The target was an RNA 2-O ribose methyltransferase substrate binding domain-containing protein from the Parcubacteria group.

Target sequence: MLEKSVLKHLTKLKLKKNRKEELEFVVEGLKGVNDALTSAMEVILVVIDGKLRDEKDFVDIIKKAENKGVAVTYCGRQDIDKIKDTETFSGILAVIAQRNSTLDNFDDGPIICLEDINDPGNLGTIIRTADWFGFKNILLSSDTVDVYNPKTVRSTMGSVFHLNFFKTANLFQTLEKIKKEYEYKLYALDLNGEDYKKIKSENKVVYIFGSESHGISPDIEKIVDKSYTIPGQGKAESLNVAVSAAIIMSHLS

Starting nanobody, numbered sequentially along its chain: QVQLQESGGGLVQAGGSLTLSCAVSGLTDSIYAMGWFRQAPGKEREFVAAIYVHLGVTYYTDSVKGRFTISRDNAKNTVFLQMNSLKPEDTAVYYCAALRPRGNFRITNPEHYDYWGQGTQVTVSS

Co-folded model of the target and the binder:
């Protein structure tokens, strides 16, 4: 049975407001918690279903947490409904400190820029795909869904721990800074533009994907150096944004 | 904006006990974690213990586990370090520190803490 203060805190972290105030998030599941413990991120607490503490995979992850000096606590049946993220609790979760959301955290190399991506599943898929193809830097508009939304975190399958994120208050000003001060080119992925197959892989490029409903905002279009498209042959009006990002990143890798 | 005042240091014989207090004032709502660090003569400042303010989770360096206890009075802005079974090796200036919410931190790294007290001397005689 969890201490009341811990249970209250875990319940609060279900809400975006509280994740922002605490600069924390929760990952559920053996894979996600193991990925967190092997990452450079600060894991604050691991919570395990007390009935599972002697099972092989849980014994192993408890040892890993202890070796890193990470606190482990145990929950009971009456705690589960308040702390679980999914219909069936996987038996483990971790509280993790968020990374700094700054441009200074970016590695050298291309930047994937996402404007107004609303669906947690799409965002998680894009993050996972970026990790797969070696794109380390993710720039996000303020209107984009929370990276630390539980559904987004699950959809990344651990990739959230490996990439650099910056969620900017003003995407236009941030892109201007990146272009002018860091000498990056800005390439938009849009319904209109040159065939994406003409893009050559370059180290100092921002690849900009816009919202599914509105595309890239007009202010940003004015500062874009080139626009590219994925040509279609059928009657569909557009591709899913996660699919579009995957095609582009595959071509560039 | 946040001010820290340690008290409770002094001279104690080996095997004895001492309680350090850290009074916290100012904009205390911005504090994420509180820590105790110590610095012996000729040595670097080292981590002793920390507490996450809202979770209440505590961390200790190996050499003090089972002997020292960090705690916080929820009604007061005061953090305590109860030191039992003191050894001459525990002789140091003890510092209270506060960490604001941030990413890319380690609870044991003094460079990540934003506010510091002036320190209180603990001397453990043989």
């Amino acid at each position: 049975m969890l201490e009341k203060s811990v249970l209250k805190h875990l319940t609060k972290l279900k809400l975006k407001k509280n994740r922002k105030e605490e600069l924390e998030f929760v990952v559920e599941g053996l894979k996600g918690v193991n990925d967190a413990l092997t990452s450079a991120m600060e894991v604050i607490l691991v919570v395990i279903d007390g009935k599972l503490r002697d099972e092989k995979d849980f014994v192993d992850i408890i040892k890993k947490a202890e070796n890193k000096g990470v606190a482990v606590t145990y929950c009971g049946r009456q705690d589960i409904d308040k702390i679980k993220d999914t219909e069936t609790f996987s038996g483990i979760l971790a509280v993790i400190a968020q990374r700094n959301s700054t441009l200074d955290n970016f590695d050298d190399g291309p930047i994937i820029c996402l404007e107004d991506i609303n669906d947690p599943g799409n965002l998680g898929t894009i993050i996972r795909t970026a990790d797969w193809f070696g794109f380390k830097n993710i720039l996000l508009s303020s209107d984009t869904v929370d990276v630390y939304n539980p559904k987004t975190v699950r959809s990344t399958m651990g990739s959230v721990f490996h990439l650099n994120f910056f969620k900017t208050a003003n995407l236009f000003q941030t892109l201007e800074k990146i272009k002018k001060e860091y000498e990056y080119k800005l390439y938009a992925l849009d319904l209109n533009g040159e065939d994406y197959k003409k893009i050559k892989s370059e180290n100092k490029v921002v690849y900009i994907f816009g919202s599914e409903s509105h595309g890239i905002s007009p202010d940003i279009e004015k500062i874009v150096d080139k626009s590219y498209t994925i040509p279609g042959q059928g009657k569909a009006e557009s591709l899913n944004v996660a699919v579009s990002a995957a095609i582009i990143m595959s071509h560039l890798s | 904006q946040v001010q820290l005042q340690e008290s409770g240091g002094g001279l104690v014989q080996a095997g004895g006990s001492l309680t350090l207090s850290c009074a916290v004032s100012g904009l205390t709502d911005s504090i994420y974690a509180m820590g105790w660090f110590r610095q012996a003569p000729g040595k670097e400042r080292e981590f002793v213990a920390a507490i996450y303010v809202h979770l209440g989770v505590t961390y200790y360096t190996d050499s003090v586990k089972g002997r020292f206890t960090i705690s916080r009075d929820n009604a007061k802005n005061t953090v305590f370090l109860q030191m039992n079974s003191l050894k001459p090796e525990d002789t140091a200036v003890y510092y209270c520190a506060a960490l604001r919410p941030r990413g890319n931190f380690r609870i044991t790294n003094p460079e990540h803490y934003d506010y510091w007290g002036q320190g209180t001397q603990v001397t453990v005689s043989s």

All structures and binding changes described here were computed predictions, unconfirmed by experiment.

## Mutant 1: position 106

The first replacement was arginine 106 to serine, in the nanobody's CDR3 loop, where the arginine grazed the target's Ala40 and Glu42. The predicted call on binding was neutral. Serine kept a faint contact with Glu42, and there had probably been little to lose. The starting design remained the baseline.

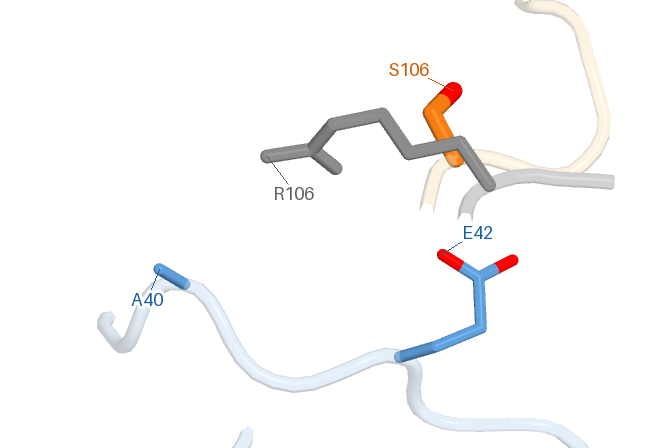
Arginine 106 to serine near target Ala40 and Glu42, with the old side chain gray, the new one orange and target residues blue. Here and below, any dashes link polar atoms that lie close in one sampled model; only those that persist from model to model count as bonds in the text.

## Mutant 2: position 32

Tyrosine 32 to asparagine altered a CDR1 residue that lay against target Glu24 and hydrogen-bonded to it. The computed effect was neutral, and the baseline stood. Asparagine scarcely reached Glu24, and binder His54 lost its bond to target Glu22. New packing against the target's His9 and Arg99 may have compensated.

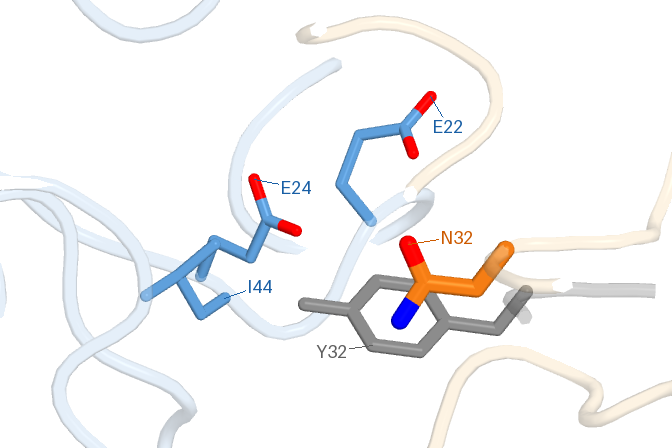
Tyrosine 32 to asparagine, with target Glu22, Glu24 and Ile44.

## Mutant 3: position 105

In CDR3, phenylalanine 105 rested on target Glu42 and Ala97 and was changed to tyrosine. Predicted affinity improved, and this mutant became the baseline. The ring kept both partners, while binder Tyr52 lost a hydrogen bond to Glu42. A more polar ring may have suited the acidic neighbor, but no new contact explained the gain.

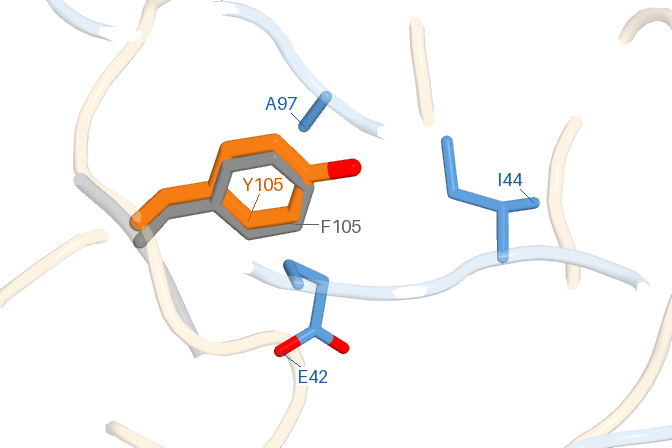
Phenylalanine 105 to tyrosine, with target Glu42, Ile44 and Ala97.

## Mutant 4: positions 32 and 105

Tyrosine 32 to leucine was paired with tyrosine 105 to serine. The first ring had bonded to target Glu24, and the second had covered target Glu42 and Ala97. The pair was flagged as probably far looser than the baseline and was dropped. No reliable binding mode emerged. Losing two aromatic contacts at once may have been too costly, though their shares could not be separated.

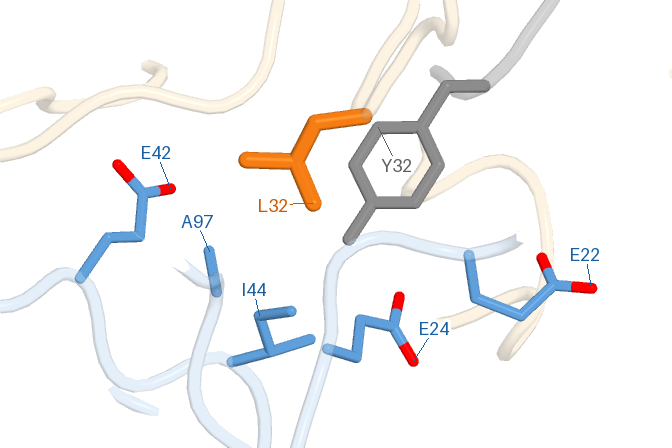
Tyrosine 32 to leucine in the double mutant, with target Glu22, Glu24, Glu42, Ile44 and Ala97.

## Mutant 5: position 57

Valine 57 to isoleucine enlarged a CDR2 side chain lying on target Leu45. The modelled verdict was unfavorable, so valine stayed. Isoleucine still met Leu45, but binder Tyr59 lost a hydrogen bond to the backbone of target Val43. The extra bulk may have nudged the neighboring binder residues out of place.

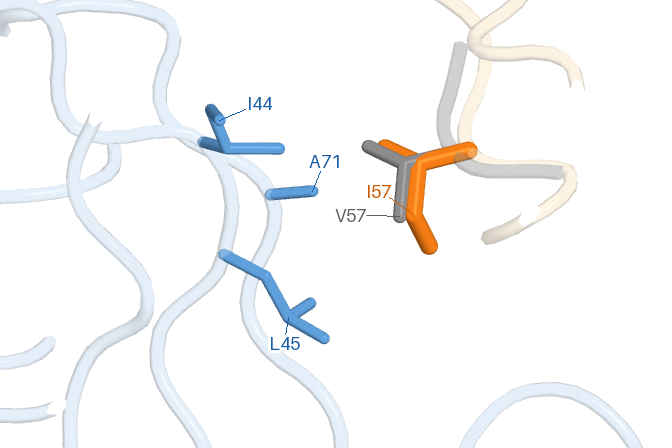
Valine 57 to isoleucine, with target Ile44, Leu45 and Ala71.

## Mutant 6: position 105

Tyrosine 105, seated against target Glu42 and Ala97, was changed to tryptophan. The predicted effect on binding was negative, and tyrosine was kept. The larger ring also reached target Ile44, and binder Pro101 settled on target Leu23. These added contacts did not explain the decline, although the site may have preferred tyrosine's size and hydroxyl.

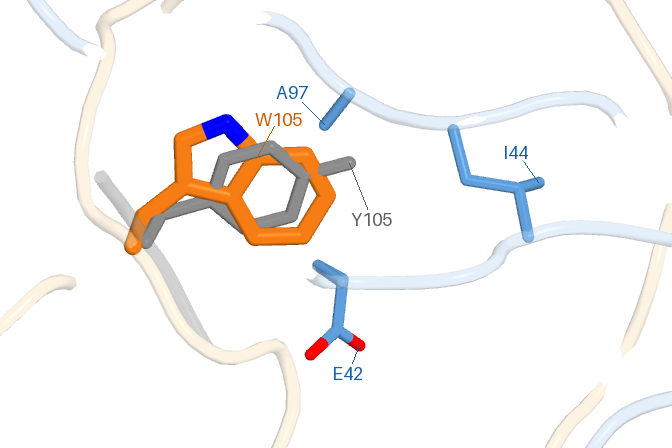
Tyrosine 105 to tryptophan, with target Glu42, Ile44 and Ala97.

## Mutant 7: position 52

Tyrosine 52 to leucine replaced a CDR2 ring that leaned on target Ile44. Computed affinity held steady, leaving the baseline unchanged. Leucine only brushed Ile44, and binder His54 and Tyr59 lost hydrogen bonds. Apparently offsetting this, His54 found the target's Ser5 and His9, and binder Leu55 reached target Val95.

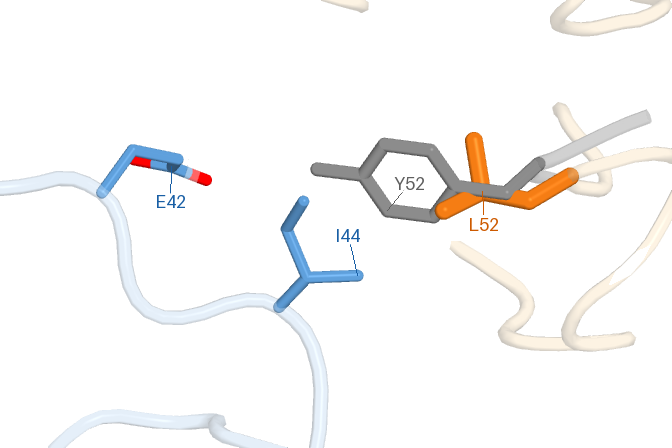
Tyrosine 52 to leucine, with target Glu42 and Ile44.

## Mutant 8: position 101

Proline 101 to lysine changed a CDR3 residue in marginal contact with target Glu21 and Leu23. The mutant was flagged as probably tighter and became the baseline. Lysine formed a salt bridge with target Glu22, hydrogen-bonded to the Glu21 backbone and packed along Glu22 and Leu23. Binder His54 moved its hydrogen bond from Glu22 to target Glu24. Lysine likely suited this acidic patch because it offered both a positive tip and a nonpolar stem.

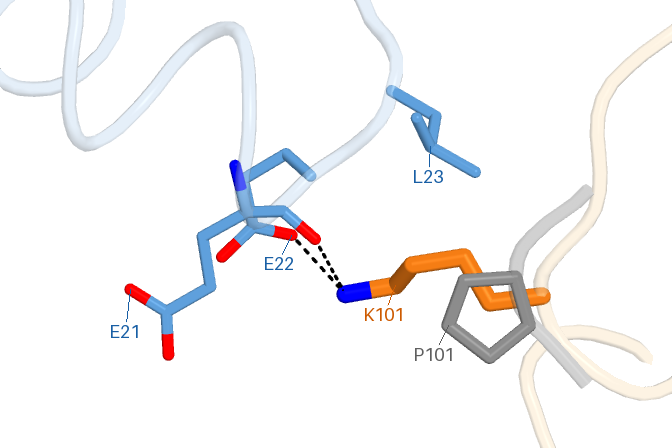
Proline 101 to lysine, with target Glu21, Glu22 and Leu23.

## Mutant 9: positions 32 and 104

Tyrosine 32 to aspartate came with asparagine 104 to tyrosine. Tyr32 had bonded to target Glu24, while Asn104 in CDR3 had lain against target Arg99 and Asn100, bonding to the latter's backbone. The predicted call was strongly unfavorable, and neither replacement was kept. The complex could not be modelled with confidence. Aspartate may have repelled Glu24, or the new ring may have crowded Asn100.

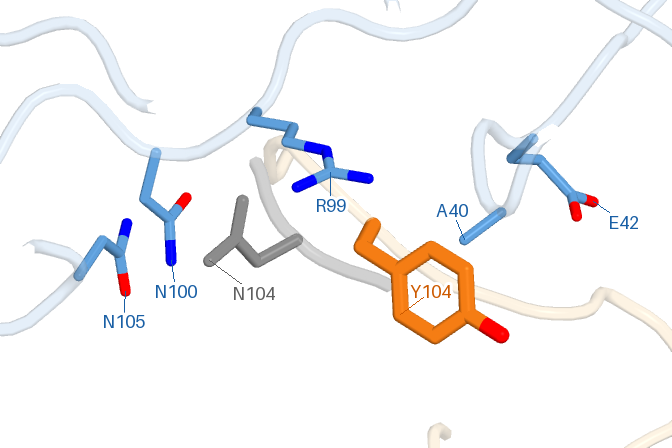
Asparagine 104 to tyrosine in the double mutant, with target Ala40, Glu42, Arg99 and Asn100.

## Mutant 10: position 107

Isoleucine 107 to lysine put a charge where CDR3 packed against target Glu42. The computed effect was negative, so isoleucine stayed. Lysine made a salt bridge with Glu42 and a hydrogen bond to the backbone of target Gly69, but binder Tyr59 lost its bond to target Val43. Charged groups are costly to strip of water, and the new pairing perhaps did not repay that cost and the lost packing.

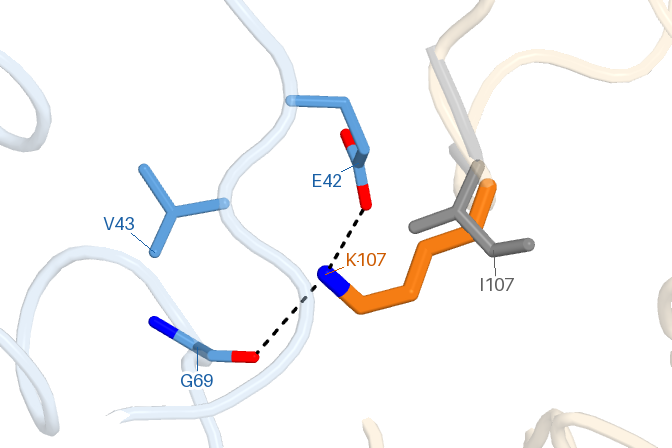
Isoleucine 107 to lysine, with target Glu42, Val43 and Gly69.

## Mutant 11: position 52

Tyrosine 52, still resting on target Ile44, was changed to aspartate. Predicted affinity fell sharply, no dependable pose was found, and the baseline was retained. A negative charge was probably ill suited to a spot between nonpolar Ile44 and the target's acidic Glu42.

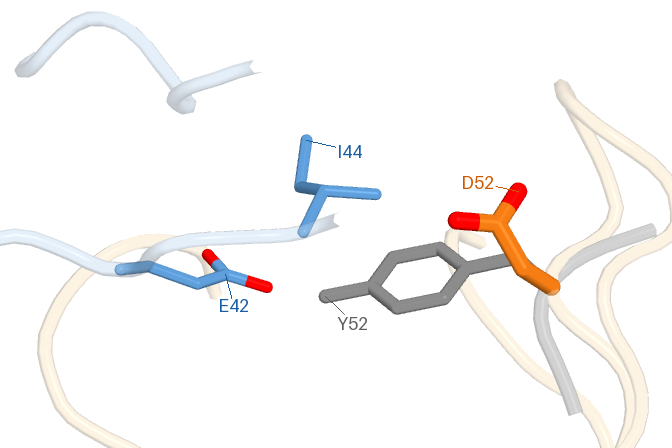
Tyrosine 52 to aspartate, with target Glu42 and Ile44.

## Mutant 12: position 52

The same ring over target Ile44 was next replaced in tyrosine 52 to proline. This mutant was flagged as probably much looser and was set aside. Its placement on the target was uncertain. Proline lacks a backbone amide hydrogen and restricts the chain, so it may have distorted CDR2 in a way that leucine had not.

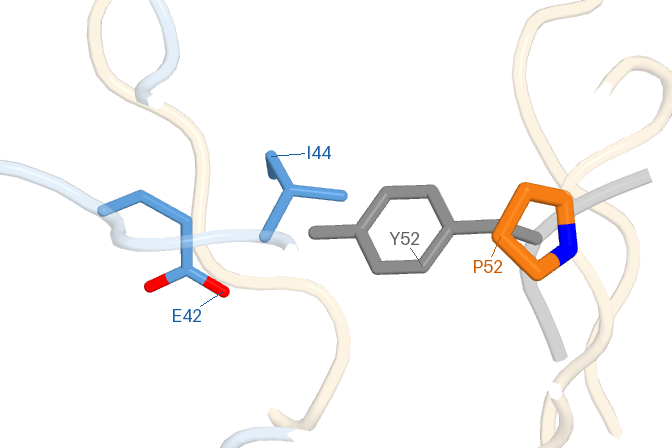
Tyrosine 52 to proline, with target Glu42 and Ile44.

## Mutant 13: positions 52 and 106

Tyrosine 52 to histidine was combined with arginine 106 to serine. Tyr52 touched target Ile44, and Arg106 by now formed a salt bridge with target Glu42 and hydrogen bonds to the backbone of target Ala40 and Met41. The modelled verdict was strongly unfavorable, and the baseline stood. No credible complex was obtained. Serine had been tolerated when the arginine was barely engaged, but here either the loss of those bonds or histidine's polarity could have been responsible.

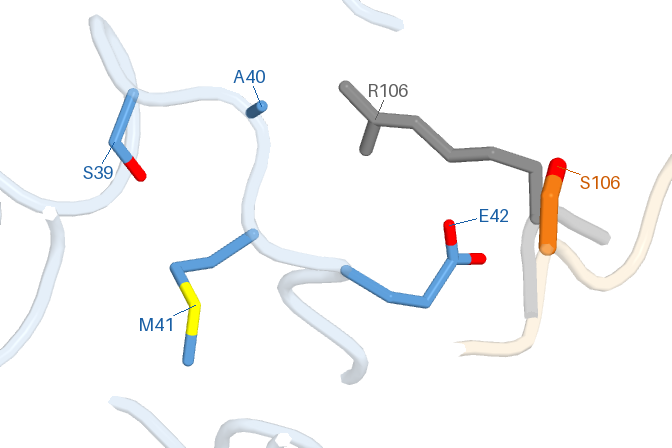
Arginine 106 to serine in the double mutant, with target Ser39, Ala40, Met41 and Glu42.

## Mutant 14: positions 57 and 103

Valine 57 to alanine accompanied glycine 103 to leucine. The valine only skimmed target Ile44, Leu45 and Ala71, and the CDR3 glycine made a backbone hydrogen bond to target Asn100. The predicted effect was positive, and both replacements entered the baseline.

Leu103 lay against target Leu23, Gln98 and Arg99, in place of glycine's bond. Ala57 packed on Ile44 and Leu45, and binder Thr58 formed a backbone-to-backbone hydrogen bond with Ala71. Binder Tyr59 exchanged its bonds to the target's Val43 and Ile44 backbone for one to Lys68. A smaller residue may have let CDR2 sit closer while leucine covered unused surface, but neither replacement was tested alone.

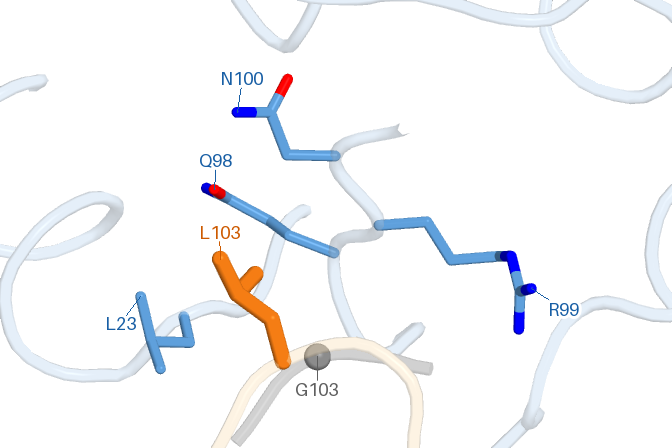
Glycine 103 to leucine in the double mutant, with target Leu23, Gln98, Arg99 and Asn100.

## Mutant 15: position 55

Leucine 55 to isoleucine reshaped a CDR2 side chain that contacted target Val6 and His9. Predicted affinity was about the same, so leucine stayed. Isoleucine kept those partners and added target Ile44 and Leu45. Any benefit may have been cancelled as binder Arg106 drew near the like-charged target Arg99.

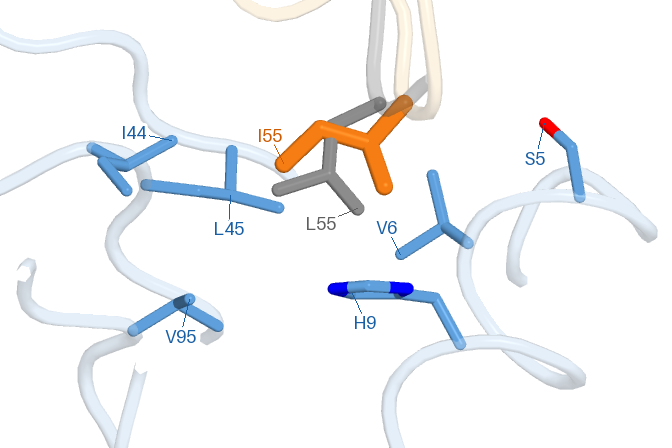
Leucine 55 to isoleucine, with target Val6, His9, Ile44 and Leu45.

## Mutant 16: position 102

Arginine 102 to lysine changed a CDR3 residue that hardly touched target Leu23. The mutant was flagged as probably indistinguishable from the baseline and was not adopted. Lysine was equally peripheral and kept the charge, which likely explained the result. Elsewhere, binder Leu55 gained contact with target Val95, and binder Ile107 lost a backbone bond to target Glu42.

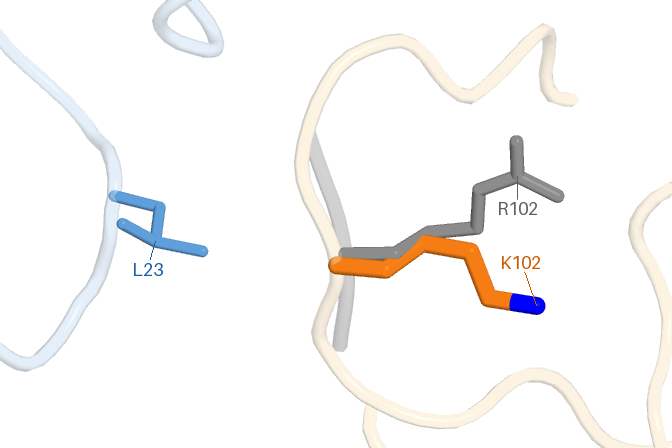
Arginine 102 to lysine, with target Leu23.

## The final design and the target's preferences

The best design was mutant 14, which carried Ala57, Lys101, Leu103 and Tyr105. It had a confidently modelled interface and was predicted to bind far better than the starting nanobody.

Final sequence: QVQLQESGGGLVQAGGSLTLSCAVSGLTDSIYAMGWFRQAPGKEREFVAAIYVHLGATYYTDSVKGRFTISRDNAKNTVFLQMNSLKPEDTAVYYCAALRKRLNYRITNPEHYDYWGQGTQVTVSS

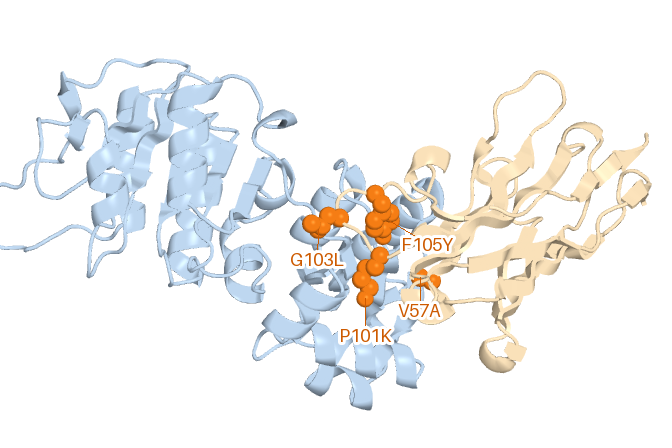
The final complex, with the target pale blue, the binder pale orange and the side chains that differ from the start as orange spheres.

In CDR3, the predictions favored lysine at 101 beside target Glu22, and tyrosine over phenylalanine or tryptophan at 105, against target Glu42 and Ala97. Binder Arg106 paired with Glu42, while position 107 did better with nonpolar isoleucine than with another positive charge. Leucine at 103, over target Leu23, and alanine at 57, over target Ile44 and Leu45, were favored as a pair.

In CDR2, the models accepted tyrosine or leucine at 52 and leucine or isoleucine at 55. Binder Thr58, Tyr59 and Asn104 held the target's backbone. Binder Tyr32 bonded to target Glu24, although asparagine was tolerated there.

The predictions argued against aspartate or proline at 52 and added bulk at 57. They also disfavored the double replacements that removed established contacts at 32 and 105, at 32 and 104, or at 52 and 106.